Designing a nanobody against a bacterial DUF3168 domain-containing protein

The target, a DUF3168 domain-containing protein: MSGRDLSGQLRRAVVAALLADPGVVALVGTRIYDYVPAAPAYPFLRCTTAIASPWEATGAVQGSLVRLQVDAFTKDYGRASAELLAAAVVAALDEADPAIPEGSLVSLQWRQSRLLDDPAEQGVTHGVIEFESIAAV

The starting nanobody, numbered sequentially rather than by an antibody scheme: QVQLAETGGGLVQPGGARTLSCAASESITNFYETGWYRQAPGKPRELVAEINRGGNTEYGDSLKGRFTISRDNAANTVNLQMNNLAPEDTALYYCNALRVERKSSKYYWGQGTQVTVSS

In silico complex, binder last:
Amino acid sequence: MSGRDLSGQLRRAVVAALLADPGVVALVGTRIYDYVPAAPAYPFLRCTTAIASPWEATGAVQGSLVRLQVDAFTKDYGRASAELLAAAVVAALDEADPAIPEGSLVSLQWRQSRLLDDPAEQGVTHGVIEFESIAAV
Amino acid sequence: QVQLAETGGGLVQPGGARTLSCAASESITNFYETGWYRQAPGKPRELVAEINRGGNTEYGDSLKGRFTISRDNAANTVNLQMNNLAPEDTALYYCNALRVERKSSKYYWGQGTQVTVSS
């Protein structure tokens, strides 16, 4: 990821914003991963870049349209803690203005959240929290 | 106002080594992350190395092993050791620092120091 693809910078900026948010840290501490360890302590977050595409505004300004996904994992045999964690993630990131080194953020907006039961891991709920961002160079 | 000042640039022979240093006008422990970027003529600015408050590092593609970032809290500097330099490493090298607050953050940049690798 380089040049006008700003998705990697944005993902790292999102991770930094989550680690700086007291509501998120109270729930997961520093357990925010790109690659989840084999036996993770619950709850935890995974932050990945889902889709990046070029974005062109009128005139010479160019940037990236980025869809980001934060995954929340809780293990408490119900959905209440996943609901709480997903809400904390939304509160930390929706309309936030994290800096990126090679551009500026035009927007960061929550798009949707879904809660899923993990069919292979009893008692685990998987929250899928999606954001859309525009970053300009 | 945060100020960052780079030193250590200049001319170097291919295969040579050089250390860049970045001094900050306030404690570097106030920043979530500090690092180095570079920009060669006609190319976008790119990551060289960064180090966060917890000591975790990241490097630009193909630079790990040749380039090493370190932080000296006592000297209040962020240093970049560059080894086995090649002409493609010629660039203006920028120090930066990231301050993170709730829901917002800001990068501060130095003015840059030129490194030129030529035979």

All structures and effects described here come from computed predictions, and none has been measured.

1. What happens with proline in place of Tyr32, a residue in the binder's CDR1 loop that rests against Ala16 and Leu19 on a target helix? Predicted affinity is higher, and this mutant becomes the parent, the design on which further changes are made. Proline meets the target's Ala16 and Ala20. In the binder's CDR2, Asn52 now touches Leu19, Arg53 hydrogen-bonds to the Leu19 backbone, and Glu50 lies closer against Arg12, although Arg102 in CDR3 gives up its salt bridge to the target's Asp21. A compact, rigid ring probably suits this alanine-rich surface and lets the neighbouring loop settle against it.

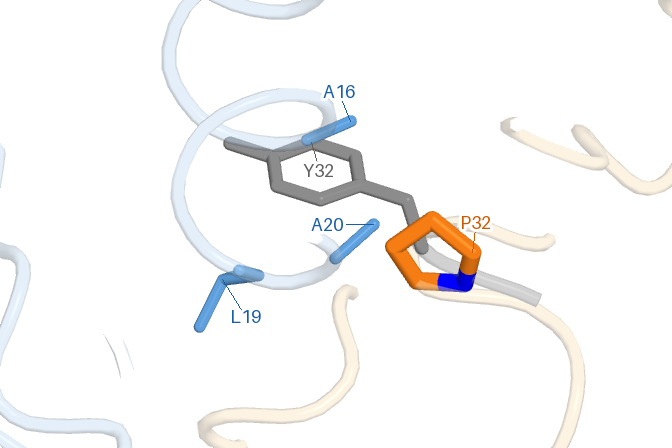
Proline (orange) in place of Tyr32 (gray) near target residues Ala16, Leu19 and Ala20 (blue), with the old binder laid onto the new pose. In every panel, a dashed line is a polar contact in that particular model; the text counts only contacts that most of the models share.

2. The binder's Ser105, in CDR3, hydrogen-bonds to the backbone of Ala99 in a target loop. How does leucine do in its place? The modelled interface deteriorates sharply, and serine stays. The prediction cannot place this mutant reliably, so there are no new contacts to read. Leucine is bulkier and has no hydroxyl, and either difference could matter so near the target's backbone.

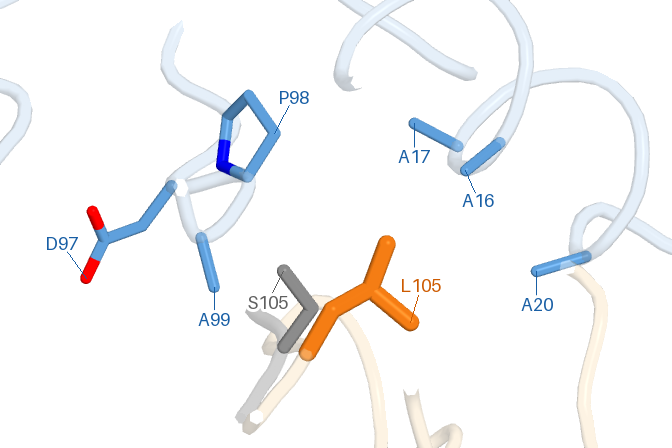
Leucine in place of Ser105, with target residues including Asp97, Pro98 and Ala99.

3. What about alanine in place of Ser105, a small side chain where serine bonds to the target's Ala99? This mutant comes out far behind in the prediction and is set aside. Alanine touches the target's Pro98 and Ala99, and its backbone hydrogen-bonds to that of Asp97, but the side-chain bond to Ala99 is gone. Since alanine is essentially serine without the hydroxyl, that group seems to matter more than small size alone.

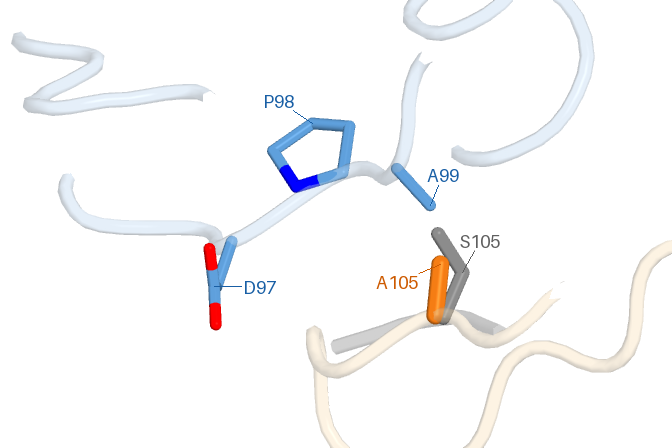
Alanine in place of Ser105, beside the target's Asp97, Pro98 and Ala99.

4. How does the same contact with the target's Ala99 backbone respond to aspartate in place of Ser105? Predicted affinity is much lower, so the parent keeps its serine. No dependable binding arrangement emerges, which leaves the explanation tentative. Aspartate is polar, but it normally cannot donate a hydrogen bond as serine can, and it would bring a negative charge near the target's Asp97.

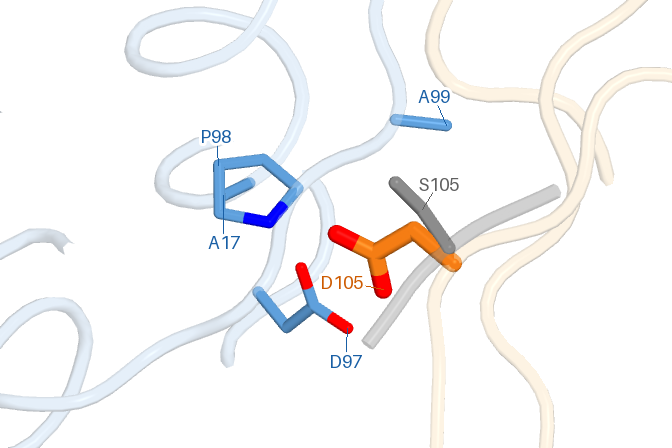
Aspartate in place of Ser105, laid onto the parent's pose, with the target's Ala17, Asp97, Pro98 and Ala99.

5. In CDR2, the binder's Asn52 lies against the target's Leu19. What does leucine in place of Asn52 do? The mutant comes out behind in the prediction and is not kept. Leucine touches both Val15 and Leu19 on the target helix, which looks like a sensible pairing of nonpolar groups. The contacts do not explain the loss, but they show that adding a hydrophobic contact is no guarantee of a better design.

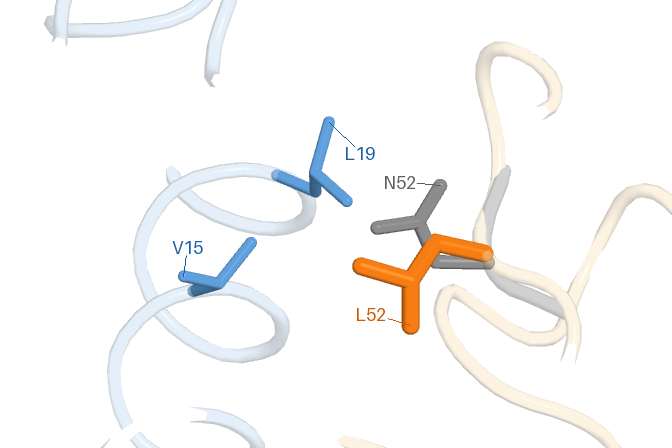
Leucine in place of Asn52, beside the target's Val15 and Leu19.

6. And how does phenylalanine fare in place of Asn52, again starting from that contact with the target's Leu19? The modelled interface improves, and this mutant is the new parent. The ring spans the target's Arg12, Val15 and Leu19, while the binder's Lys103 picks up a contact with Ala92. A broad, flat side chain probably covers this stretch of helix better than branched leucine does, reaching from the nonpolar patch to the long arginine side chain.

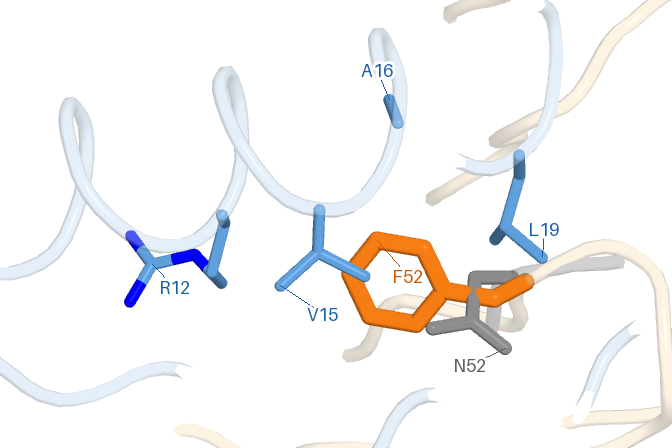
Phenylalanine in place of Asn52, with the target's Arg12, Val15, Ala16 and Leu19.

7. Nearby in CDR2, the binder's Glu50 leans on the target's Arg12 and forms a salt bridge with it. What follows from tryptophan in place of Glu50? Predicted affinity is far lower, and glutamate is retained. Tryptophan still touches Arg12, but the salt bridge disappears, and the binder's Pro32 loses contact with Ala20. An aromatic ring can stack against arginine, yet here it appears to be a poor substitute for an opposite charge, and its bulk may also nudge the binder out of position.

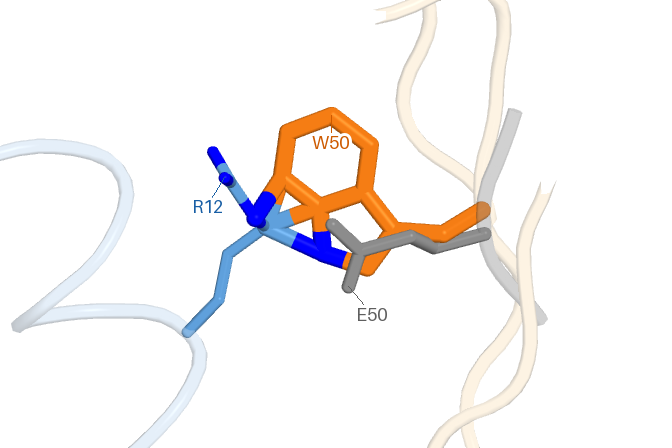
Tryptophan in place of Glu50, next to the target's Arg12.

8. The binder's Asn56, also in CDR2, hydrogen-bonds to the backbone of Ile32 in another target loop. What is the effect of phenylalanine in place of Asn56? The modelled interface deteriorates, so the parent is unchanged. The ring makes no consistent contact with the target. It may be too large or the wrong shape to settle against this loop, so that the hydrogen bond is surrendered with nothing in return.

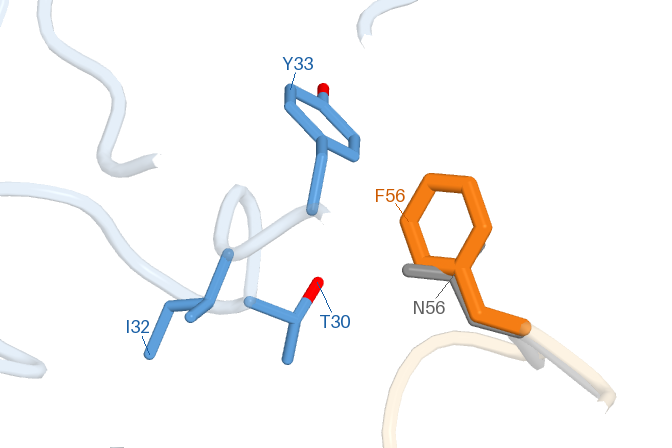
Phenylalanine in place of Asn56, with the target's Thr30, Ile32 and Tyr33.

9. Back in CDR3, the binder's Tyr107 lies along the target's Ala99, Ile100 and Pro101. How does arginine in place of Tyr107 compare? It comes out ahead in the prediction, and the mutant takes over as parent. Arginine keeps those contacts and adds a hydrogen bond to the Ala99 backbone. The binder's Ser105 also gains a bond to the Asp97 backbone and its Val100 reaches Ala17, while Lys103 lets go of Ala92. Arginine's long carbon chain probably stands in for the tyrosine ring, while its tip offers donors to the loop's exposed backbone.

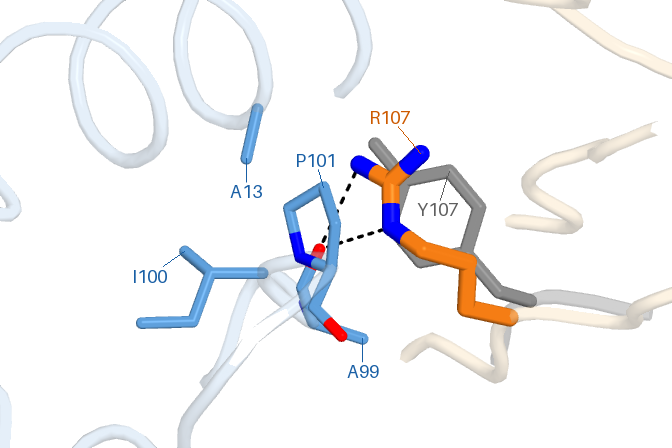
Arginine in place of Tyr107, with target residues including Ala99, Ile100 and Pro101.

10. What does isoleucine do in place of Asn56, the binder residue bonded to the backbone of the target's Ile32? Predicted affinity is about the same, and asparagine stays in the parent. Isoleucine cannot make that side-chain hydrogen bond, but it rests against the target's Tyr33. The bond therefore seems replaceable when another contact makes up for it, something phenylalanine did not provide.

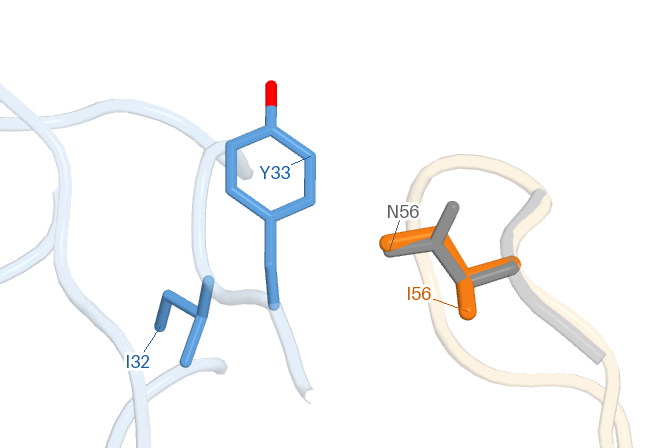
Isoleucine in place of Asn56, beside the target's Ile32 and Tyr33.

11. The binder's Pro32 sits against the target's Ala16 and Ala20. What comes of lysine in place of Pro32? The mutant falls far behind in the prediction and is dropped. Its position on the target is too uncertain for contacts to be assigned. Plausibly, a long, charged side chain is ill suited to a close approach over small nonpolar residues, and the loop also loses proline's stiffness.

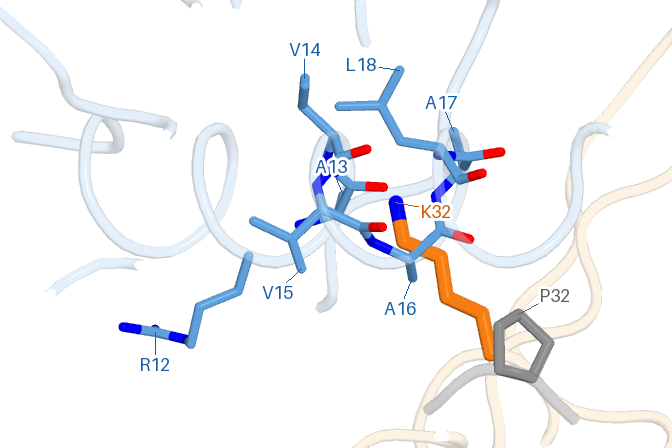
Lysine in place of Pro32, laid onto the parent's pose, with target residues Arg12 through Leu18.

12. How does uncharged methionine behave in place of Pro32, facing those same target alanines? The modelled interface deteriorates greatly, and proline remains. Methionine touches the target's Ala16, Leu19 and Ala20, and the binder's Phe52 gains contact with Ala16. However, the binder's Arg53 loses its bond to Leu19, Ser105 loses its bond to Asp97, and Val100 parts from Ala17. With tyrosine, lysine and methionine all trailing proline, the likely lesson is that a compact, rigid residue here helps the other loops seat properly.

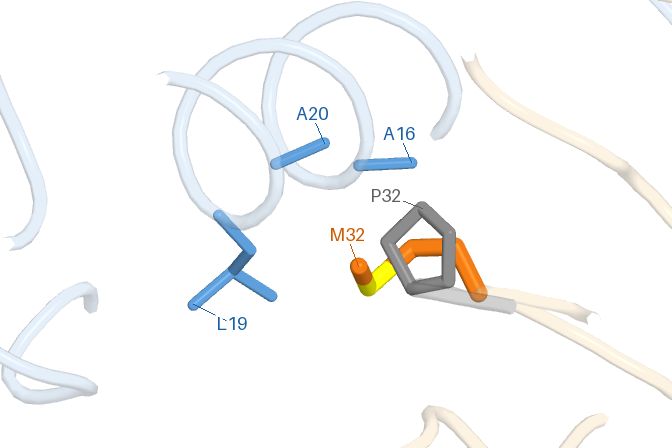
Methionine in place of Pro32, with the target's Ala16, Leu19 and Ala20.

13. In the current parent, Ser105 hydrogen-bonds to the backbone of the target's Asp97 and Ala99. What happens with asparagine in place of Ser105? Predicted affinity is lower, and the change is not adopted. Asparagine touches the target's Pro98 and bonds to Asp97 through its own backbone, but serine's side-chain bonds are not reproduced. The binder's Glu33 and Phe52 gain contact with Ala16, while its Val100 slips from Ala17 and its Arg107 lies less closely against Ala99. Asparagine can donate hydrogen bonds, so its weaker showing suggests that serine's short reach matters as well.

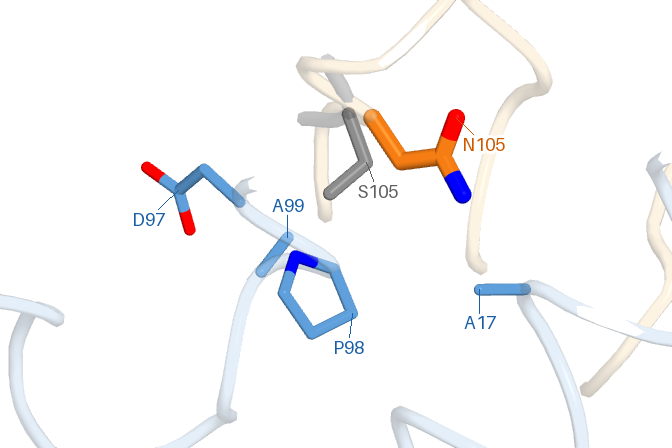
Asparagine in place of Ser105, with the target's Ala17, Asp97, Pro98 and Ala99.

14. The binder's Arg53, in CDR2, hydrogen-bonds to the backbone of the target's Leu19. How does the design respond to lysine in place of Arg53? It comes out roughly level in the prediction, so the parent carries on with arginine. Lysine only grazes the target's Leu19 and Thr30, without the hydrogen bond. That bond apparently contributes little by itself, although this comparison leaves open whether the shared positive charge matters.

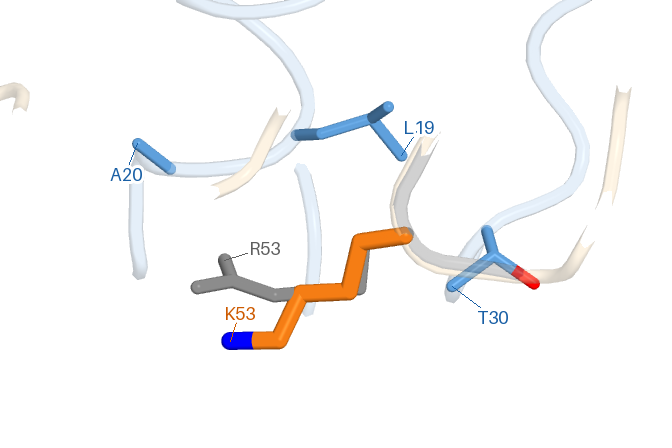
Lysine in place of Arg53, with the target's Leu19, Ala20 and Thr30.

15. The binder's Phe52 covers the target's Arg12, Val15 and Leu19. What is the result of alanine in place of Phe52? The modelled interface deteriorates, and phenylalanine is kept. Alanine makes only glancing contact with Leu19. The binder's Glu50 lies closer against Arg12, and its Glu58 no longer sits near the like-charged Asp34 of the target, but these shifts evidently do not compensate. The result supports the inference that the ring's broad coverage of the helix is what helps.

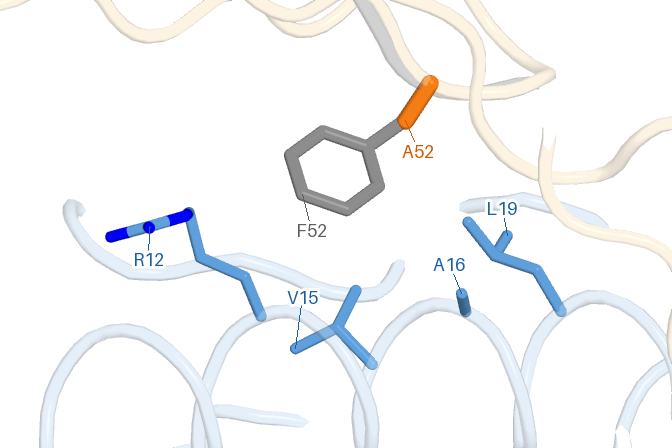
Alanine in place of Phe52, with the target's Arg12, Val15, Ala16 and Leu19.

The best design overall carries proline in place of Tyr32, phenylalanine in place of Asn52 and arginine in place of Tyr107. It comes out far ahead of the starting nanobody in the prediction, and its interface is modelled with confidence.

Its sequence: QVQLAETGGGLVQPGGARTLSCAASESITNFPETGWYRQAPGKPRELVAEIFRGGNTEYGDSLKGRFTISRDNAANTVNLQMNNLAPEDTALYYCNALRVERKSSKRYWGQGTQVTVSS

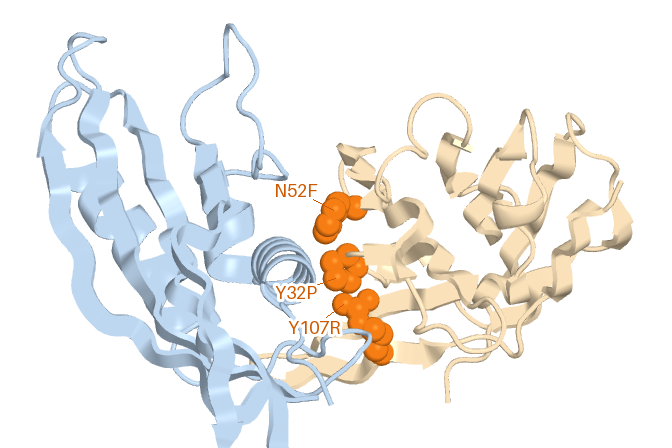
The whole final complex, with the target in pale blue, the binder in pale orange and the side chains that differ from the start as orange spheres.

Along the target helix from Arg12 to Ala20, the predictions favor close shape matching. They prefer compact proline at binder position 32, against the alanines, and an aromatic ring at position 52, across Arg12, Val15 and Leu19. Arg12 also appears to want an opposite charge, which the binder's Glu50 supplies. The binder's Glu58 forms salt bridges with Arg11 and Arg12, though it was never varied.

Along the target loop from Asp97 to Pro101, the predictions favor hydrogen-bond donors that reach the backbone: short serine at binder position 105 and long arginine at 107. The binder's Lys103 and its framework residues Tyr37, Arg45 and Trp109 also meet this region, but their importance is untested. Binder positions 53 and 56 look more forgiving, accepting lysine and isoleucine respectively.

The predictions argue against long side chains at binder position 32, tryptophan at 50, leucine or alanine at 52, phenylalanine at 56, and every replacement tried for Ser105.